Side-chain variants of a nanobody designed against SAMP2

The starting design is a 118-residue nanobody (VHH) modelled against the ubiquitin-like modifier protein SAMP2 from Haloarculaceae. It sits across a strand and a helix of the target, touching them mainly through CDR2. All structures are computer models, and all effects on binding are predicted from them rather than measured.

Target sequence: MDVTCEVLGGGTHELELDADATYGDVLEAVGLSTQEASVLVGDSPVPEDRRIEVDSVQVLRLIKGGATPGGT

Starting design: QVQLQESGGGLVQAGGSLRLSCTTSGFTFEVYANSWFRQAPGEEREFVGRIGRFGNVKRYADSVKGRFTISRDNAKNTFYLQMNSLKTEDTAVYYCAAEELGDDDDYWGQGTQVTVSS

Backbone model:
């Protein structure tokens, strides 16, 4: 199935997923771990082990919201 | 020590097909995602596609979507790139990469030349 993934503050990617794919698999397709990012549906976080049943998701990088990388 | 080796490159006429293989050794294969990149002379390296650790998620560059298919065989420790409907614009050195999530180090093969003649 095809899912559109918008990385907030980054690019938009078209993903090809198996029917049993989970929201955590979205992060893998864009090279992020669950420690680095969260998946959103309709602006709300979704459990990473839940099966995907939508055709559009957003990815929010947690590091971007939590700290200033490297100081200045 | 992790090693990747691409094979299957060569000369093919436009409209033809090739299948690239990337055989890996020296690591636990299932913890790595696979990406394919290509580079034509005088150009920057271009992303081609990516497949997740379990083969259940894939991403392709727009220029190859519908023509190229990435797959993996975890039992054989091998990544594959099936290239169909090849165009002269697909001429490049193709590189296999393995990426462990949460690790800064990527592993790369030496590349295999694909040449598409008109």
């Amino acid at each position: 199935m095809d899912v559109t993934c918008e990385v907030l503050g980054g690019g938009t990617h078209e993903l090809e997923l198996d029917a049993d794919a989970t929201y955590g698999d979205v992060l893998e397709a864009v090279g992020l771990s669950t420690q680095e990012a969260s998946v959103l549906v309709g602006d709300s976080p979704v459990p990473e082990d839940r099966r995907i049943e939508v055709d559009s998701v957003q990815v929010l990088r947690l590091i971007k919201g939590g700290a200033t990388p490297g100081g200045t | 020590q992790v090693q990747l080796q691409e094979s299957g490159g060569g000369l093919v006429q436009a409209g033809g097909s090739l299948r690239l293989s990337c055989t890996t050794s020296g690591f636990t294969f299932e913890v790595y995602a696979n990406s394919w990149f290509r580079q034509a002379p005088g150009e920057e390296r271009e992303f081609v596609g990516r497949i997740g650790r379990f083969g259940n998620v894939k991403r392709y560059a727009d220029s190859v979507k519908g023509r190229f298919t990435i797959s993996r065989d975890n039992a054989k420790n091998t990544f594959y790139l099936q290239m169909n409907s090849l165009k002269t614009e697909d001429t490049a050195v193709y590189y296999c990469a393995a990426e462990e999530l949460g690790d800064d180090d990527d592993y790369w093969g030496q590349g295999t030349q694909v040449t598409v003649s008109s």

Numbering is sequential along each chain and follows no antibody scheme. Binder N56 and K58 pair their backbones with target D18 and E16, respectively, while binder V57 and R59 touch both strand and helix. Binder R50 and R53 engage the helix, and L101 of CDR3 rests against target E28 and G31. Each variant is built on the parent sequence, the best binder up to that point.

R59K changes an arginine that lies against target H13 and L15 and hydrogen-bonds to H13 and the A29 backbone. The binder is predicted to end up binding far worse. No reliable pose emerges, possibly because lysine cannot bridge strand and helix as the broad guanidinium group does.

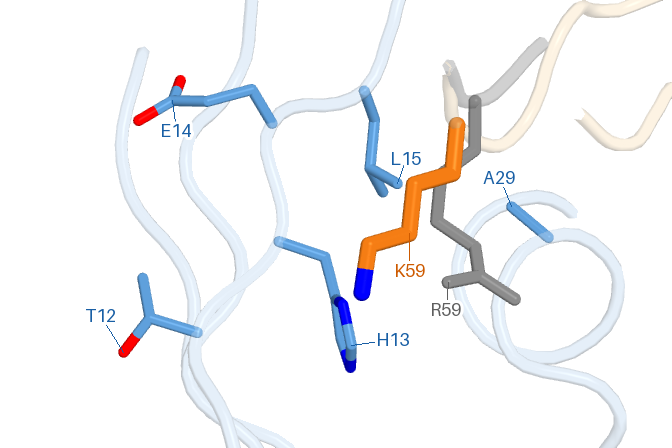
R59K overlaid on the parent pose near target H13, L15 and A29, with the old side chain gray, the new one orange and target residues blue. In every panel, a dashed line is a polar contact in that particular model; the discussion ignores those that don't recur across predictions.

R50Y replaces the arginine that hydrogen-bonds to the backbone of target E28 and touches A29. This change likely disfavors complex formation strongly. The binder's placement becomes uncertain, and a rigid ring may be unable to reproduce that bond.

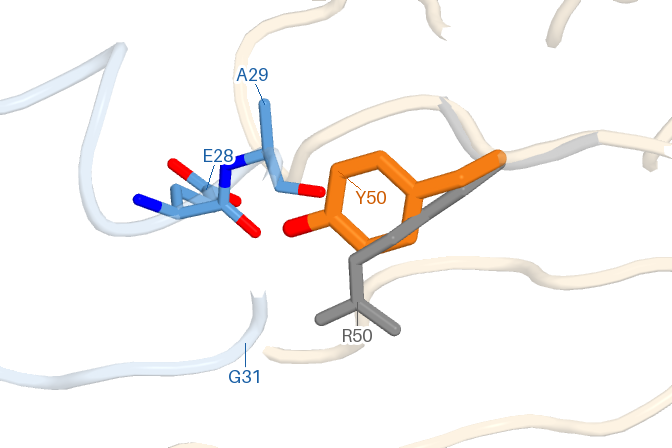
R50Y overlaid on the parent pose beside target E28, A29 and G31.

R50F/R53K alters the same arginine together with R53, which meets target E28 through packing, a salt bridge and a backbone hydrogen bond. When the pair is introduced, the predicted complex is much weaker. No dependable pose remains. Phenylalanine has no side-chain hydrogen-bond donor, but the effects of the two changes cannot be separated.

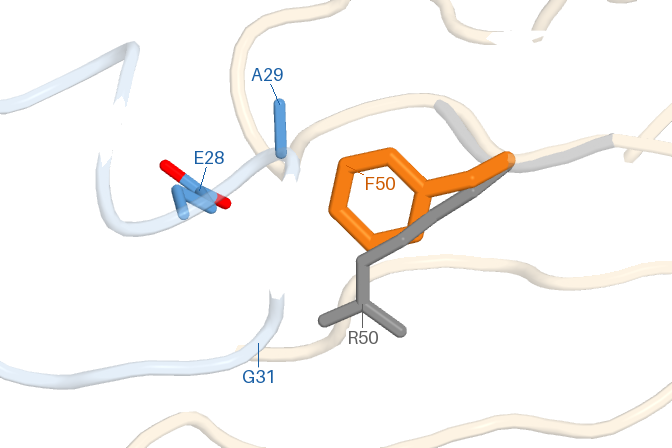
R50F overlaid on the parent pose beside target E28, A29 and G31.

R53W puts an indole in place of the arginine paired with target E28. Computed affinity falls sharply relative to the parent sequence. The complex is poorly defined, plausibly because the charge complementing that glutamate is gone.

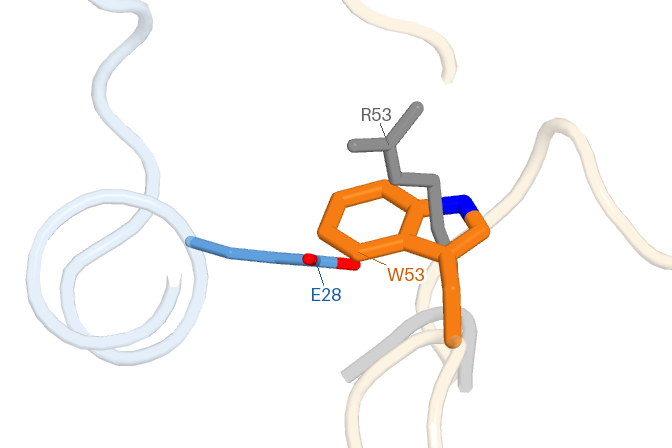
R53W overlaid on the parent pose next to target E28.

N56T changes the asparagine that lies against target D18, pairs with its backbone and hydrogen-bonds to target D25. With threonine, the binder is expected to bind far worse. The model settles on no clear arrangement, and a shorter, β-branched side chain may fail to reach D25 or may distort the backbone pairing.

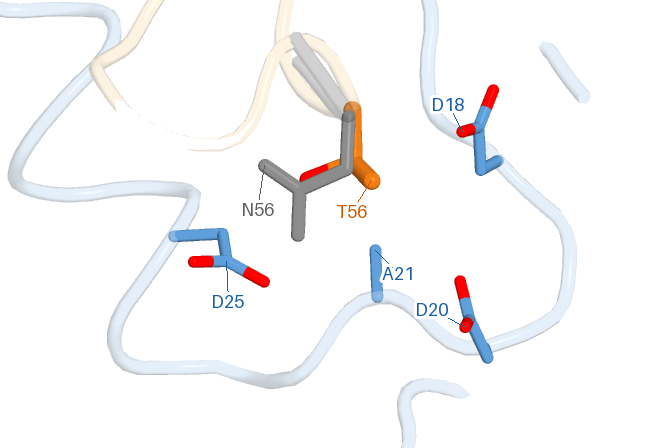
N56T overlaid on the parent pose near target D18, A21 and D25.

R53A trims the arginine facing target E28 to a methyl group. It likely disfavors complex formation. The pose is again unresolved, though the penalty is smaller than with tryptophan, suggesting that lost charge costs something and misplaced bulk costs more.

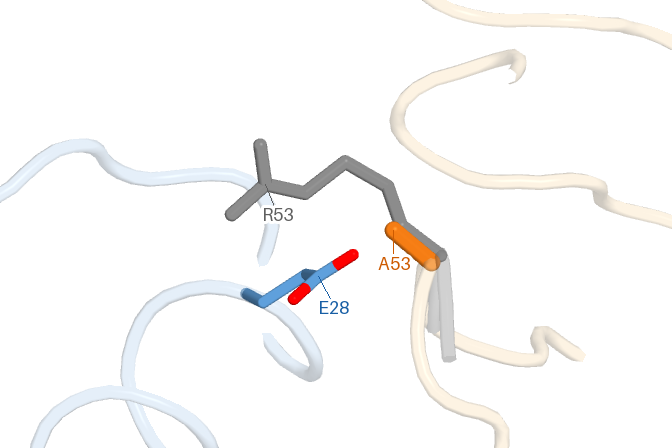
R53A overlaid on the parent pose next to target E28.

V57A/D106P shortens a valine nestled against target L17, D25 and A29 and replaces a CDR3 aspartate that has no persistent target contact. When both are introduced, the modelled complex is tighter, and this variant becomes the parent sequence. Binder A57 still touches target D25 and A29, P106 makes no lasting contact, and binder D104 now lies near the like-charged target E36. Alanine may fit the helix more comfortably, or proline may stiffen CDR3, but neither can be credited alone.

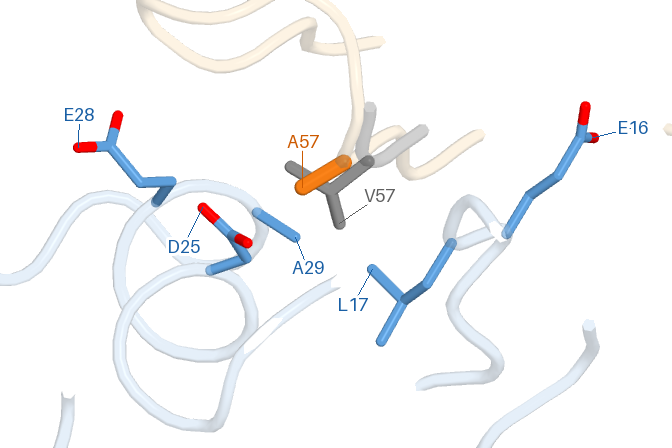
V57A among target L17, D25 and A29.

A57S adds a hydroxyl to the alanine touching target D25 and A29. Predicted affinity decreases relative to the parent sequence. Serine stays against D25 and hydrogen-bonds to its backbone but loses A29, so the new bond probably does not repay the burial of a polar group.

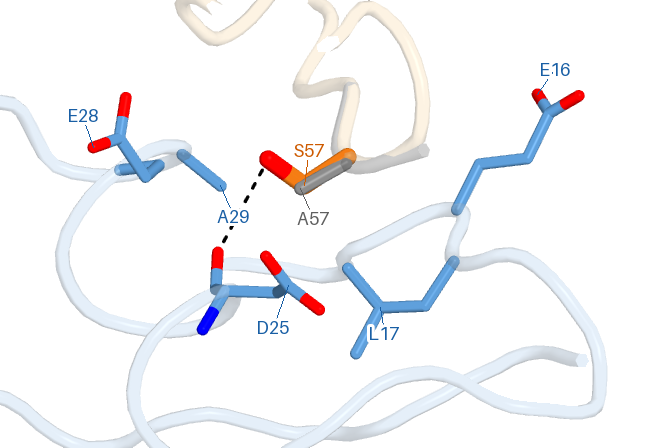
A57S among target L17, D25 and A29.

N56Y places a large ring where asparagine bonds to target D18 and D25. The binder ends up with much poorer predicted binding. It has no trustworthy pose, perhaps because tyrosine is too large to preserve the backbone pairing.

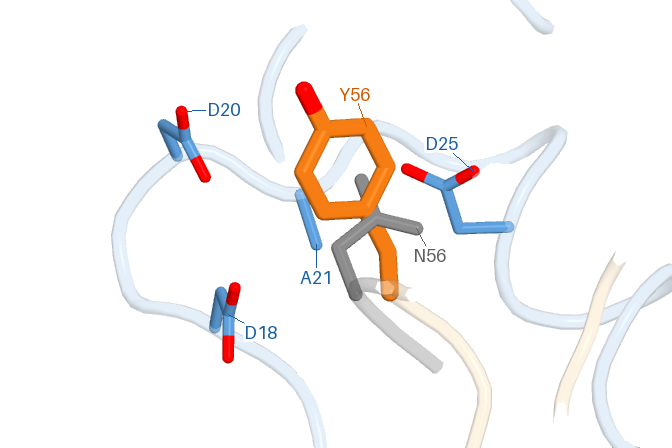
N56Y overlaid on the parent pose near target D18, A21 and D25.

E99D shortens a CDR3 glutamate that has no sustained contact with the target. It likely favors complex formation by a wide margin and is carried forward. Aspartate makes no sustained contact either, so the contacts do not explain the gain.

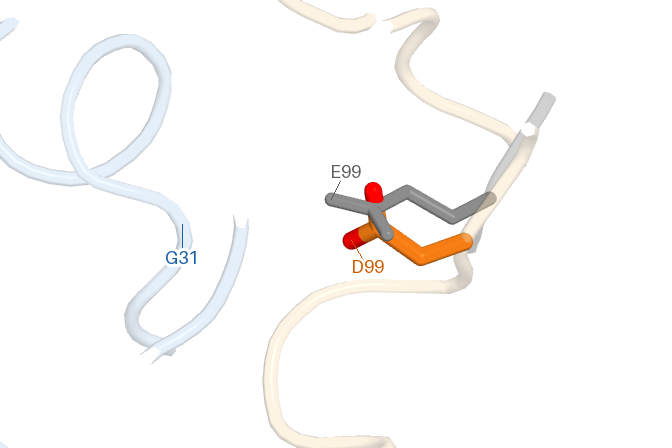
E99D shown with target G31.

F54Y adds a hydroxyl to a CDR2 ring that, in the current parent sequence, leans on target E28. When it is introduced, predicted binding is essentially no different, and F54 is retained. Tyrosine leans on the same residue, suggesting that the hydroxyl adds little.

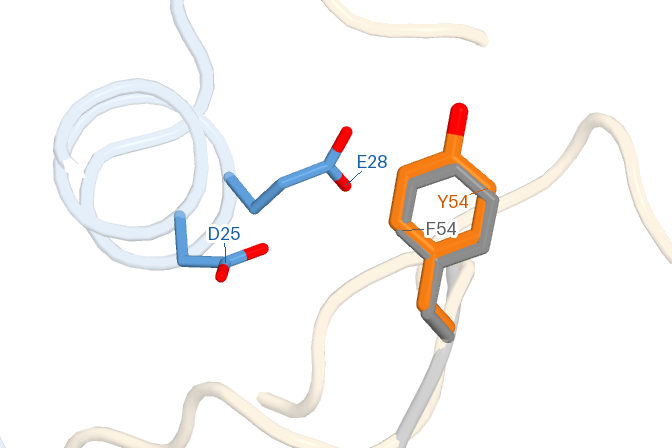
F54Y beside target D25 and E28.

R50T puts a short polar residue in place of the arginine that reaches target A29 and the E28 backbone. Computed affinity drops far below that of the parent sequence. Threonine only grazes those residues, and binder F54 loses its contact with E28. New contacts from binder N56 to target A21 and from binder R59 to target V30 apparently cannot replace the arginine's hold on the helix.

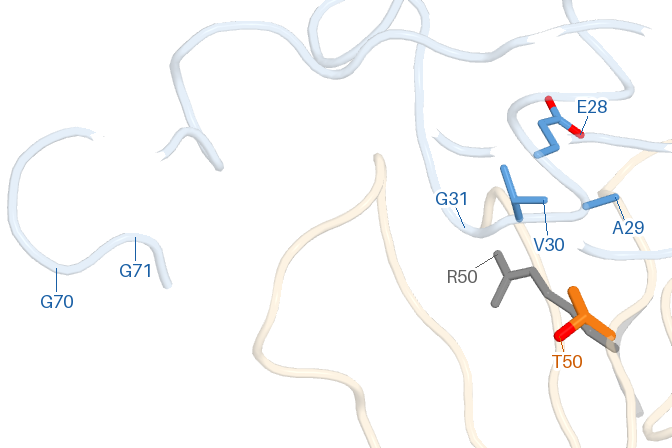
R50T near target E28, A29, V30 and G31.

N56H/G102L changes the asparagine bonded to target D18 and D25, along with a CDR3 glycine that just brushes target G31, S33 and E36. As for this pair, the binder is predicted to bind worse. Histidine keeps the backbone pairing, adds a hydrogen bond to D18 and touches D25 without bonding to it. Leucine presses against target S33, Q35 and E36, a polar patch that may suit it poorly.

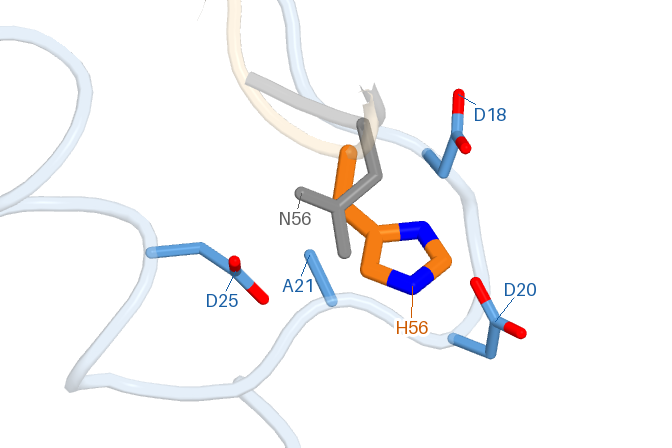
N56H from the double variant, near target D18, A21 and D25.

N56H alone replaces the same asparagine at target D18 and D25. It likely leaves complex formation about unaffected, and the parent sequence stands. Histidine again holds the backbone pairing and now also touches target A21, while its extra bond to D18 may offset the one lost to D25. The comparison points to G102L as the liability in the preceding pair.

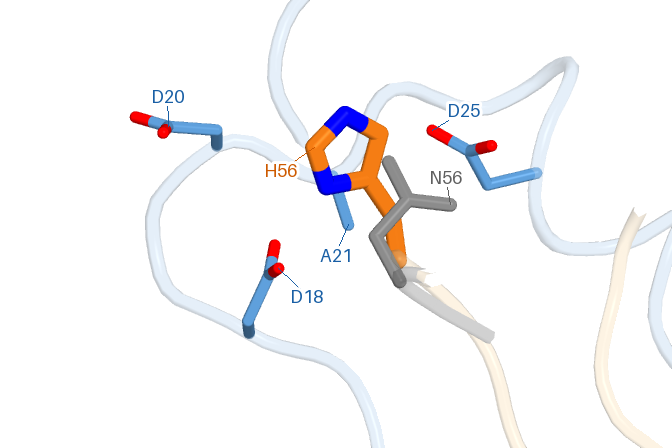
N56H alone, near target D18, A21 and D25.

V31D introduces a charge at a CDR1 valine with no consistent target contact. With this change the complex is predicted to be tighter, and the variant becomes the parent sequence. The aspartate also lacks a consistent partner, leaving the improvement unexplained by contacts.

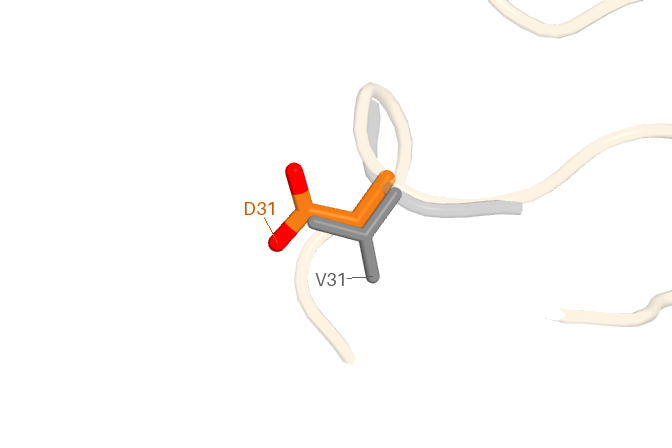
V31D, with no target residue close enough to be drawn.

R50A/L101V removes the arginine at target E28 and A29 and shortens a leucine now resting on target E28, L32 and S33. Expected affinity is greatly decreased relative to the parent sequence. No pose can be assigned with confidence. The other position 50 variants suggest that losing arginine could suffice, so the effect of L101V remains unknown.

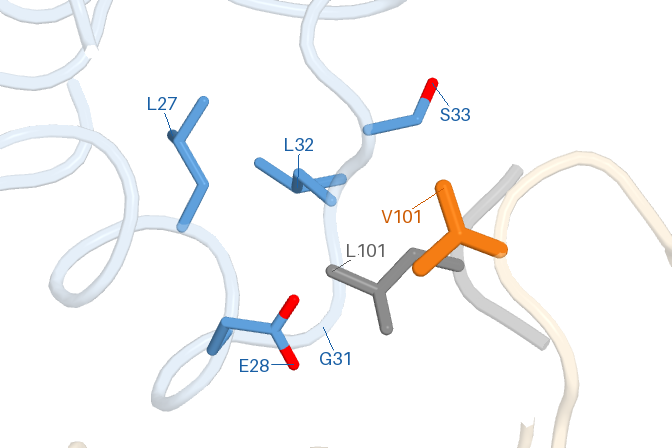
L101V overlaid on the parent pose near target E28, L32 and S33.

The best design overall is V31D/V57A/E99D/D106P, which has a confidently modelled interface and is predicted to bind far better than the starting design.

Final sequence: QVQLQESGGGLVQAGGSLRLSCTTSGFTFEDYANSWFRQAPGEEREFVGRIGRFGNAKRYADSVKGRFTISRDNAKNTFYLQMNSLKTEDTAVYYCAADELGDDDPYWGQGTQVTVSS

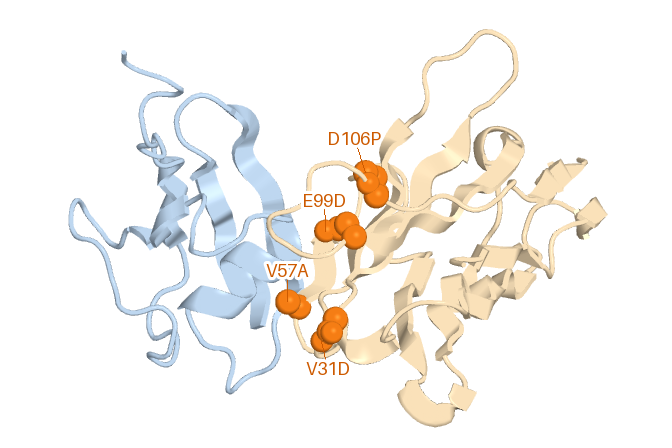
The final complex, with the target pale blue, the binder pale orange and side chains that differ from the start as orange spheres.

Against this face of SAMP2, the predictions favor an interface carried by three CDR2 arginines: R50 at the backbone of target E28, R53 at its carboxylate, and R59 spanning target H13, L15 and A29. Binder positions 56 and 58 supply backbone pairing, with asparagine or histidine preferred at 56. A small nonpolar residue suits binder position 57, phenylalanine and tyrosine serve alike at 54, and L101 covers the end of the target helix. Away from direct contact, the models favor aspartate at binder positions 31 and 99, while P106 is supported only together with A57. They argue against replacing any of the three arginines, even with lysine at 59, and against threonine or tyrosine at 56, serine at 57 and probably leucine at 102.